Scientist: What surface does this nanobody cover on its target, a NifU C-terminal domain-containing protein of the NIF iron-sulfur cluster assembly system from Halobacteriaceae? Here are the sequences, numbered sequentially rather than by an antibody scheme.

Target: MSADNSERPTGDVDPERDLTERVETFLARNFPQIQLHGGTAGVEGVDAESGEVWLALGGACSGCGISPMTVGAIQSRLPQEVPEISTVHVDAGGTGGHF

Starting nanobody: QVQLQESGGGLVQAGGSLRLSCAGSGRPLSDYNIAWFRQAPGKEREFVSSISSRSGFPVYRDSVKGRFTIARDNAANAVYLQMNSLKPEDTAVYYCAAAEFGRSYSYWGQGTQVTVSS

Predicted complex (target, then binder):
Amino acid sequence: MSADNSERPTGDVDPERDLTERVETFLARNFPQIQLHGGTAGVEGVDAESGEVWLALGGACSGCGISPMTVGAIQSRLPQEVPEISTVHVDAGGTGGHF
Amino acid sequence: QVQLQESGGGLVQAGGSLRLSCAGSGRPLSDYNIAWFRQAPGKEREFVSSISSRSGFPVYRDSVKGRFTIARDNAANAVYLQMNSLKPEDTAVYYCAAAEFGRSYSYWGQGTQVTVSS
Repeated sequence: MSADNSERPTGDVDPERDLTERVETFLARNFPQIQLHGGTAGVEGVDAESGEVWLALGGACSGCGISPMTVGAIQSRLPQEVPEISTVHVDAGGTGGHF
Repeated sequence: QVQLQESGGGLVQAGGSLRLSCAGSGRPLSDYNIAWFRQAPGKEREFVSSISSRSGFPVYRDSVKGRFTIARDNAANAVYLQMNSLKPEDTAVYYCAAAEFGRSYSYWGQGTQVTVSS
């Protein structure tokens, strides 16, 4: 007899919430310069099925925006640290985010 | 729309401690990145510390690392900044600010004065 209680929730983990928390930790741990310059970084969305994440990066002023090198580093390193992520979409409008 | 109210500032001697509080209303602070900024007279406002909206991972400016601790209390809808080993250069008005995901800090409290005497 191989019956099991498969309808019982075996994961208390919402995959998209889990990925969001891990990605936000990755950003704060590895790219603190964003916050140190008064900017922000966050997850706009994640699709756990496709492995896609949408990040929004904001600078504090137009001259303090997020460099393309930082964006590239995030896109390269995030899938290495969070293997469920395969595609990283970044909206880095820091230079256009002033008043 | 979230509203923020700072408290806990005051006059303290060098080496002393203060705990700043940022009370939120209107919206849960857990929906926001929360940061403390400070501004001394004649200087630009500068970042002090932040705590991410979902992960709770903190960031500190180097000059306060090891002395200041940011913490979030979602049940109280508040964020705290514990400031130990205070120095005269920490004298400033301290502001709590909130930012939506990846956006600029758009919501600000009125500020609380911290004065550290030598």

Colleague: The binder's CDR2 lies along a helical face running from Thr20 to Leu36, while CDR3 meets the glycine-rich strands and loops around Thr40. All structures and binding changes here are computed, reflecting how a prediction rates each variant's interface, and none is measured.

Scientist: What does p.Ser104Gly do? In CDR3, the serine hydrogen-bonds to the backbone of target Gly59.

Colleague: The modelled interaction gets stronger, making this mutant the incumbent. Gly104 instead hydrogen-bonds through its backbone to target Thr40. Glycine's flexibility probably lets the loop settle against that strand.

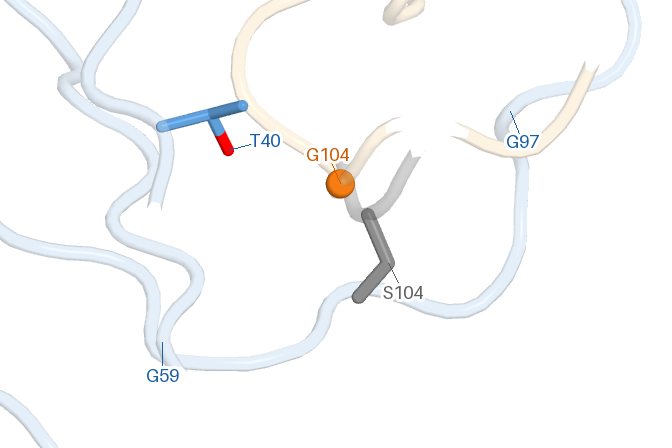
Substitution p.Ser104Gly near target Thr40 and Gly59, with the old side chain gray, the new orange and target residues blue. In every panel, a dashed line is a polar contact in that particular model; only those that persist from model to model count as bonds in the text.

Scientist: And p.Ser55Thr/p.Ala99Leu? Ser55 in CDR2 touches target Glu21 and hydrogen-bonds to Glu24 and Thr25; Ala99 in CDR3 grazes Thr40.

Colleague: The pair is predicted to weaken binding greatly. No reliable pose emerges. Both side chains grow, so crowding is plausible, but this mutant cannot separate them.

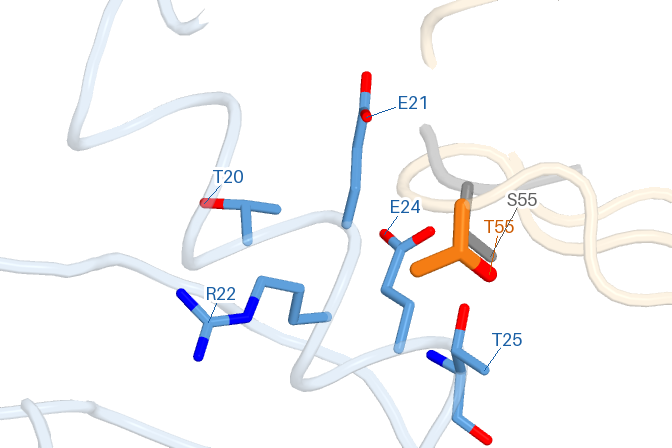
Substitution p.Ser55Thr, overlaid on the earlier pose, near target Glu21, Glu24 and Thr25.

Scientist: What about p.Ser55His alone, replacing that same helix-facing serine?

Colleague: It is expected to reduce affinity sharply, and the binder cannot be placed with confidence. An imidazole ring probably needs more room than the helix leaves.

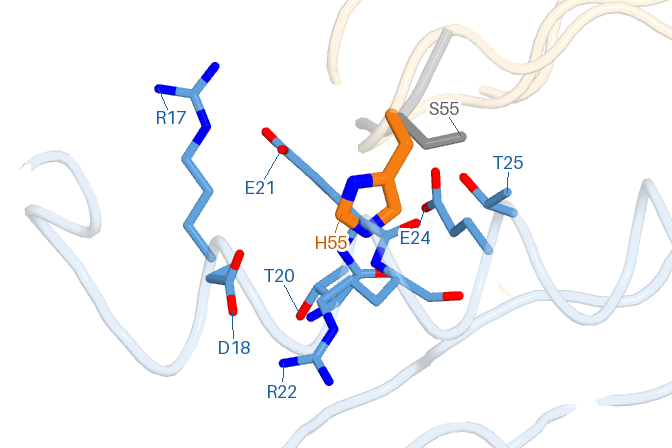
Substitution p.Ser55His, overlaid on the earlier pose, near target Glu21, Glu24 and Thr25.

Scientist: CDR3's Gly102 hydrogen-bonds through its backbone to target Thr40 and Gly58. How does p.Gly102Trp fare?

Colleague: This mutant is predicted to bind more weakly. Tryptophan keeps the Thr40 bond and rests against Ala41 and Gly42, but the Gly58 bond disappears, as does binder Ser55's bond to Thr25. The added packing apparently cannot repay those losses.

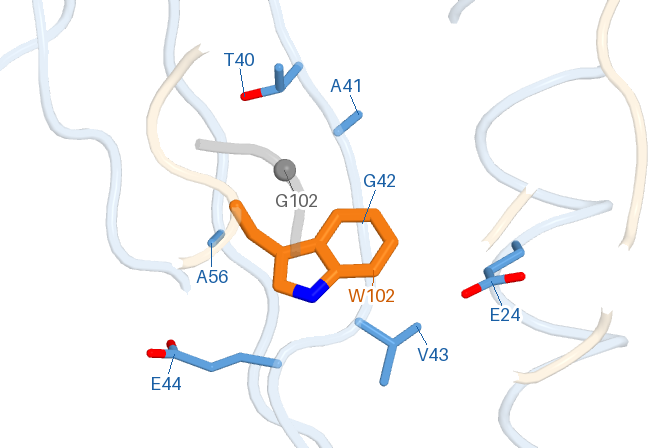
Substitution p.Gly102Trp beside target Thr40, Ala41 and Gly42.

Scientist: Take p.Asn33Phe/p.Arg54Lys. Asn33 in CDR1 just brushes target Gln35. Arg54 in CDR2 touches Thr20, forms a salt bridge and backbone hydrogen bond with Glu24, and bonds to Val43's backbone.

Colleague: Together they are predicted to strengthen binding, and both are carried forward. Phe33 packs against target Glu24 and Gly42. Lys54 keeps the packing and its backbone bond but loses the salt bridge and Val43 bond. Elsewhere, binder Arg103 gains a salt bridge to target Asp91, and binder Tyr105 stops bonding to Gln35. The ring may fill an underused space, though the credit belongs to the pair.

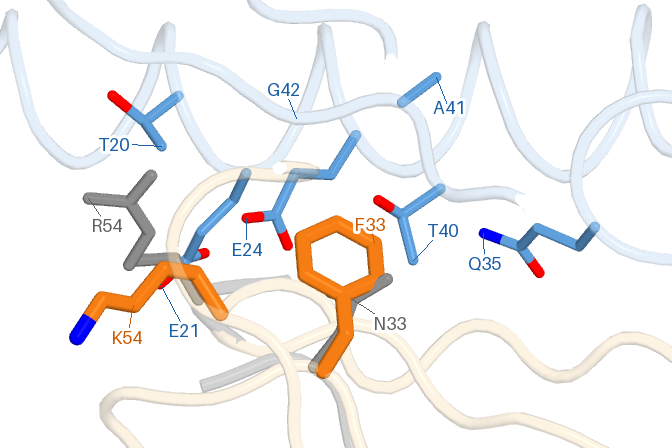
Substitutions p.Asn33Phe/p.Arg54Lys near target Thr20, Glu24, Gln35 and Gly42.

Scientist: And p.Ser55Thr by itself? The serine now touches target Glu21, with a backbone bond to Glu24.

Colleague: The modelled interaction gets much weaker, with no trustworthy pose. Threonine retains a hydroxyl, so its extra methyl, branching close to the backbone, is the likely problem.

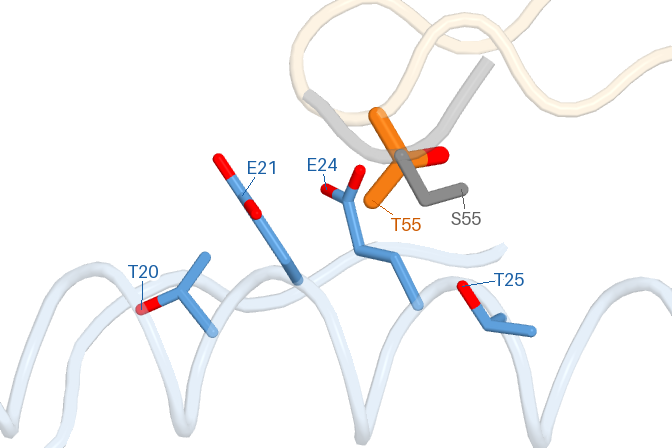
Substitution p.Ser55Thr near target Glu21, Glu24 and Thr25.

Scientist: What happens with p.Val59Ile/p.Phe101Asp? Val59 packs against target Ala28, Pro32, Gln35 and Leu36; CDR3's Phe101 only skims Gly42, Val43, Glu44 and Ala56.

Colleague: The combination is predicted to be harmless but brings no gain, so the incumbent stays. Ile59 covers the same largely hydrophobic patch, while Asp101 sits near the like charge of target Glu24. Opposing effects could cancel, or the phenyl ring may have contributed little.

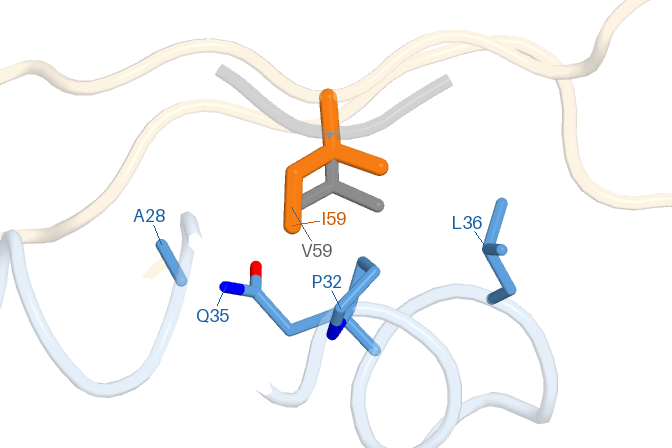
Substitution p.Val59Ile against target Ala28, Pro32, Gln35 and Leu36.

Scientist: How about p.Ser55His/p.Gly104Met? Ser55 meets target Glu21 and Glu24, and Gly104's backbone bonds to Thr40.

Colleague: A large loss of affinity is predicted, without a dependable pose. Histidine did as much alone in an earlier incumbent, so this says little about methionine.

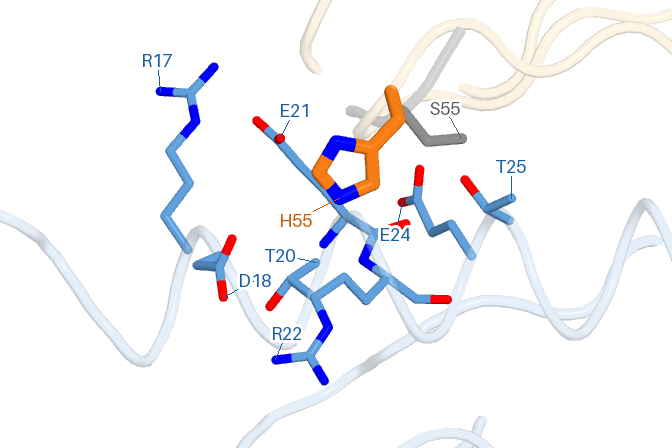
Substitution p.Ser55His, overlaid on the earlier pose, near target Glu21, Glu24 and Thr25.

Scientist: Consider p.Ser50Ile/p.Phe57Leu in CDR2. Ser50 hydrogen-bonds to target Gln35, and Phe57 lies across Thr25, Ala28 and Arg29.

Colleague: This mutant is predicted to bind far more weakly, and its placement is uncertain. Isoleucine has no hydroxyl to offer, and leucine lacks a flat ring to cover the helix. Either loss, or both, could be responsible.

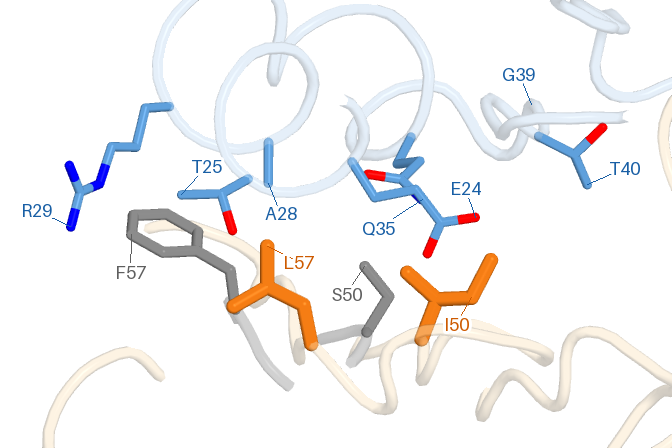
Substitutions p.Ser50Ile/p.Phe57Leu near target Thr25, Ala28, Arg29 and Gln35.

Scientist: CDR3's Tyr105 rests on target Thr40. What follows from p.Tyr105Leu?

Colleague: It is predicted to be very harmful, leaving no convincing pose. A broad aromatic ring probably suits this glycine-rich stretch, with its exposed backbone, better than a branched aliphatic chain.

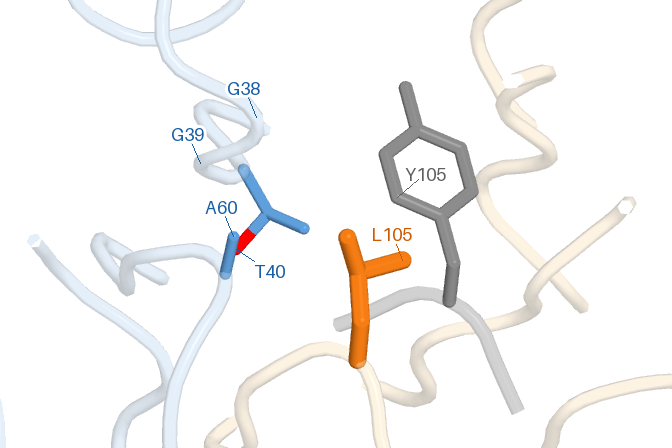
Substitution p.Tyr105Leu near target Gly38, Gly39 and Thr40.

Scientist: And p.Ser53Trp/p.Gly104Ser? Ser53 in CDR2 bonds to target Glu24 through side chain and backbone; Gly104 bonds to Thr40.

Colleague: The modelled interaction gets weaker. Trp53 hardly reaches Glu24, and Ser104 touches target Cys61 instead of bonding to Thr40. Binder Gly102 also loses its Thr40 bond, and binder Arg103 a salt bridge to Glu44. Both loops seem to lose anchors, though their shares are unclear.

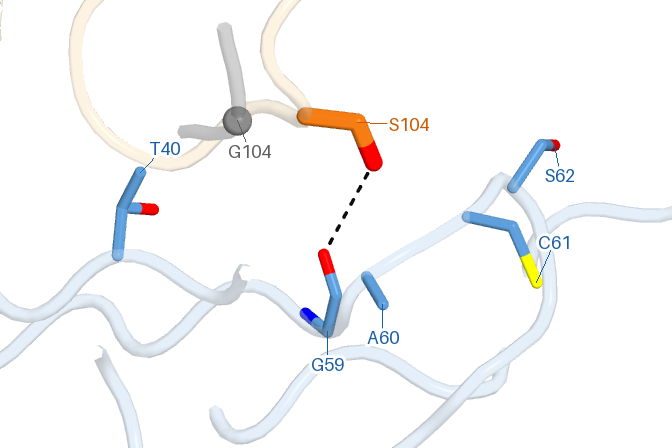
Substitution p.Gly104Ser near target Thr40, Gly59 and Cys61.

Scientist: What of p.Phe101Pro, replacing the ring that skims target Gly42 to Glu44 and Ala56?

Colleague: It is expected to enhance affinity greatly, and this mutant becomes the incumbent. Pro101 packs against target Gly42. Among other shifts, binder Phe33 moves from Glu24 to Gln35, and binder Tyr105 reaches Gly38. Proline restricts the backbone and may hold CDR3 in a fitting shape, since the contacts alone hardly explain such a gain.

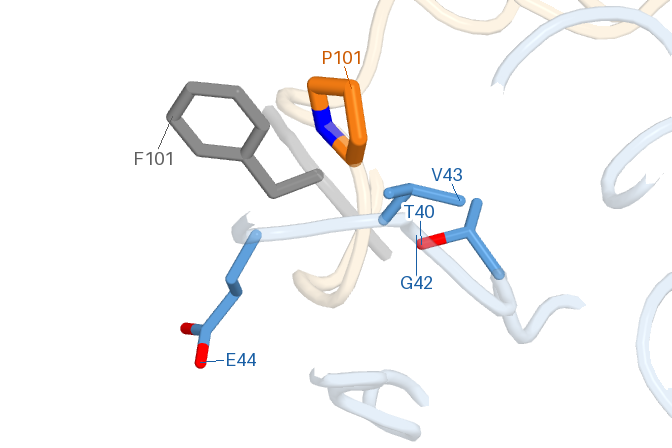
Substitution p.Phe101Pro near target Thr40, Gly42 and Glu44.

Scientist: Binder Phe33 now packs against target Gln35, Thr40 and Gly42. What does p.Phe33Ser do?

Colleague: Binding is predicted to weaken drastically, and no credible pose remains. Serine probably leaves a gap where the ring spanned helix and strand. This supports a role for phenylalanine in the earlier paired gain.

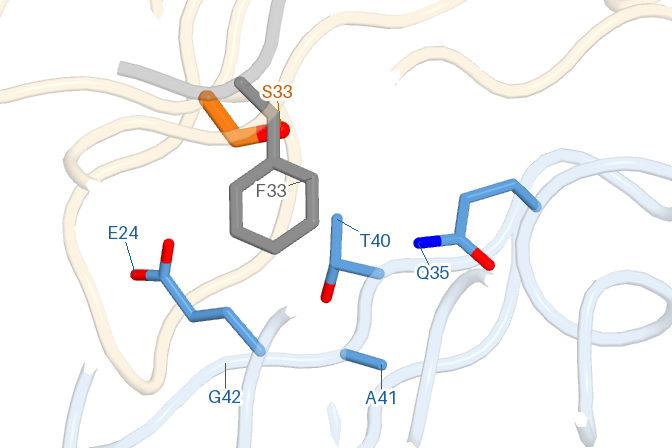
Substitution p.Phe33Ser near target Gln35, Thr40 and Gly42.

Scientist: And p.Phe57Tyr, at the ring covering target Thr25, Ala28 and Arg29?

Colleague: Predicted affinity is essentially unchanged, so phenylalanine stays. Tyrosine touches the same residues, suggesting that the ring does the work and the hydroxyl adds little.

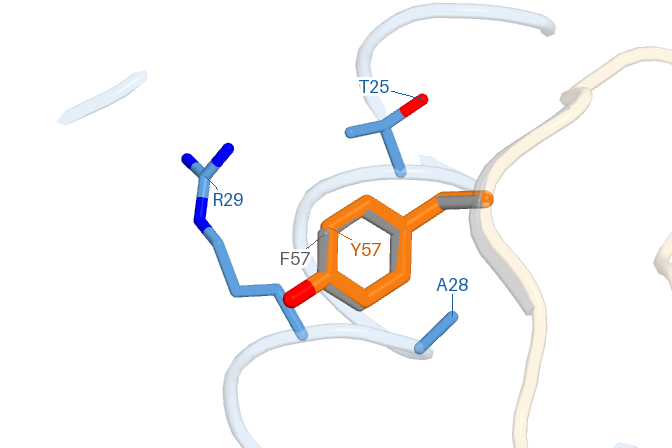
Substitution p.Phe57Tyr against target Thr25, Ala28 and Arg29.

Scientist: CDR2's Ser52 touches target Glu24 and hydrogen-bonds to Gln35. How does p.Ser52Thr compare?

Colleague: The modelled interaction holds about steady, and serine is retained. Thr52 only grazes Glu24, Ala28 and Gln35. Binder Ser55 gains a hydrogen bond to Glu24 as binder Ser53 loses one, so neighbors may compensate.

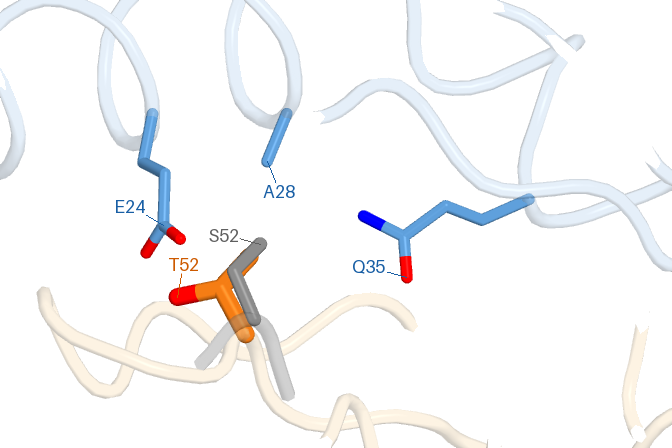
Substitution p.Ser52Thr near target Glu24, Ala28 and Gln35.

Scientist: What about p.Ser55Phe? Here the serine packs against and hydrogen-bonds to target Glu24 and Thr25.

Colleague: This substitution is expected to reduce affinity severely. Phe55 touches only Glu21, and binder Ser50 loses its bond to target Gln35. As with threonine and histidine, extra bulk probably disturbs CDR2's close fit.

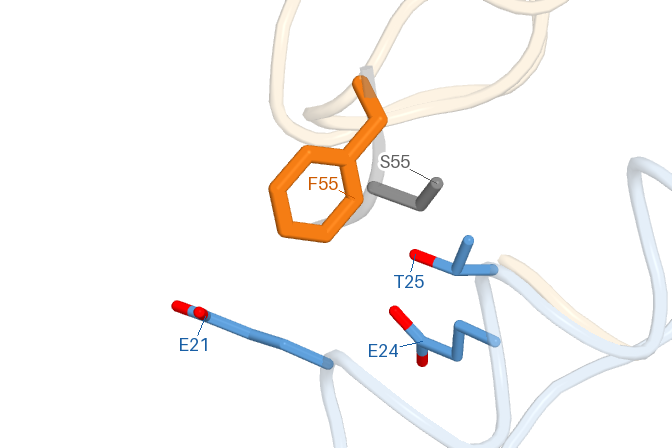
Substitution p.Ser55Phe near target Glu21, Glu24 and Thr25.

Scientist: Which design comes out best overall?

Colleague: The one carrying p.Asn33Phe/p.Arg54Lys/p.Phe101Pro/p.Ser104Gly. It is predicted to bind far more tightly than the start, with a confidently modelled interface.

Final nanobody: QVQLQESGGGLVQAGGSLRLSCAGSGRPLSDYFIAWFRQAPGKEREFVSSISSKSGFPVYRDSVKGRFTIARDNAANAVYLQMNSLKPEDTAVYYCAAAEPGRGYSYWGQGTQVTVSS

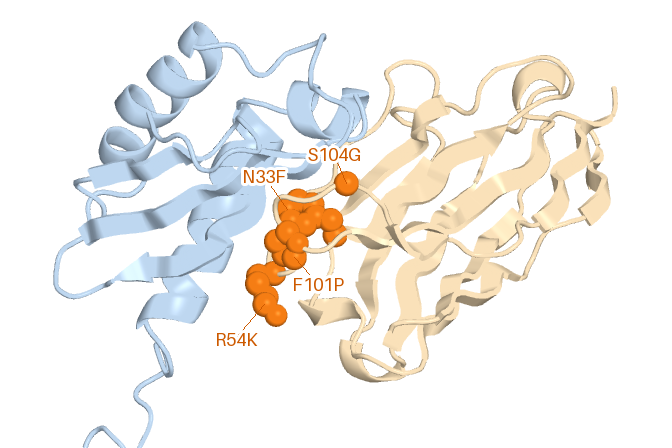
The whole final complex, with the target pale blue, the binder pale orange and side chains differing from the start as orange spheres.

Scientist: So what does this target want from a binder?

Colleague: Along the helical face, the predictions favor small hydrogen-bonding side chains: binder Ser50 and Ser52 toward target Gln35, and Ser53 and Ser55 toward Glu24 and Thr25. Threonine is tolerated at 52, and lysine serves at 54 without a salt bridge. An aromatic ring at 57 and valine or isoleucine at 59 cover the patch around target Ala28, with framework Phe47 against Gln35 and Leu36.

Toward the strands, they favor binder Phe33 and Tyr105 as flat packing surfaces, proline at 101, and glycines at 102 and 104, letting the CDR3 backbone approach target Thr40 and Gly58 while binder Arg103 pairs with Glu44. They argue against enlarging Ser55, putting tryptophan at 102, or giving up the ring at 33 or 105.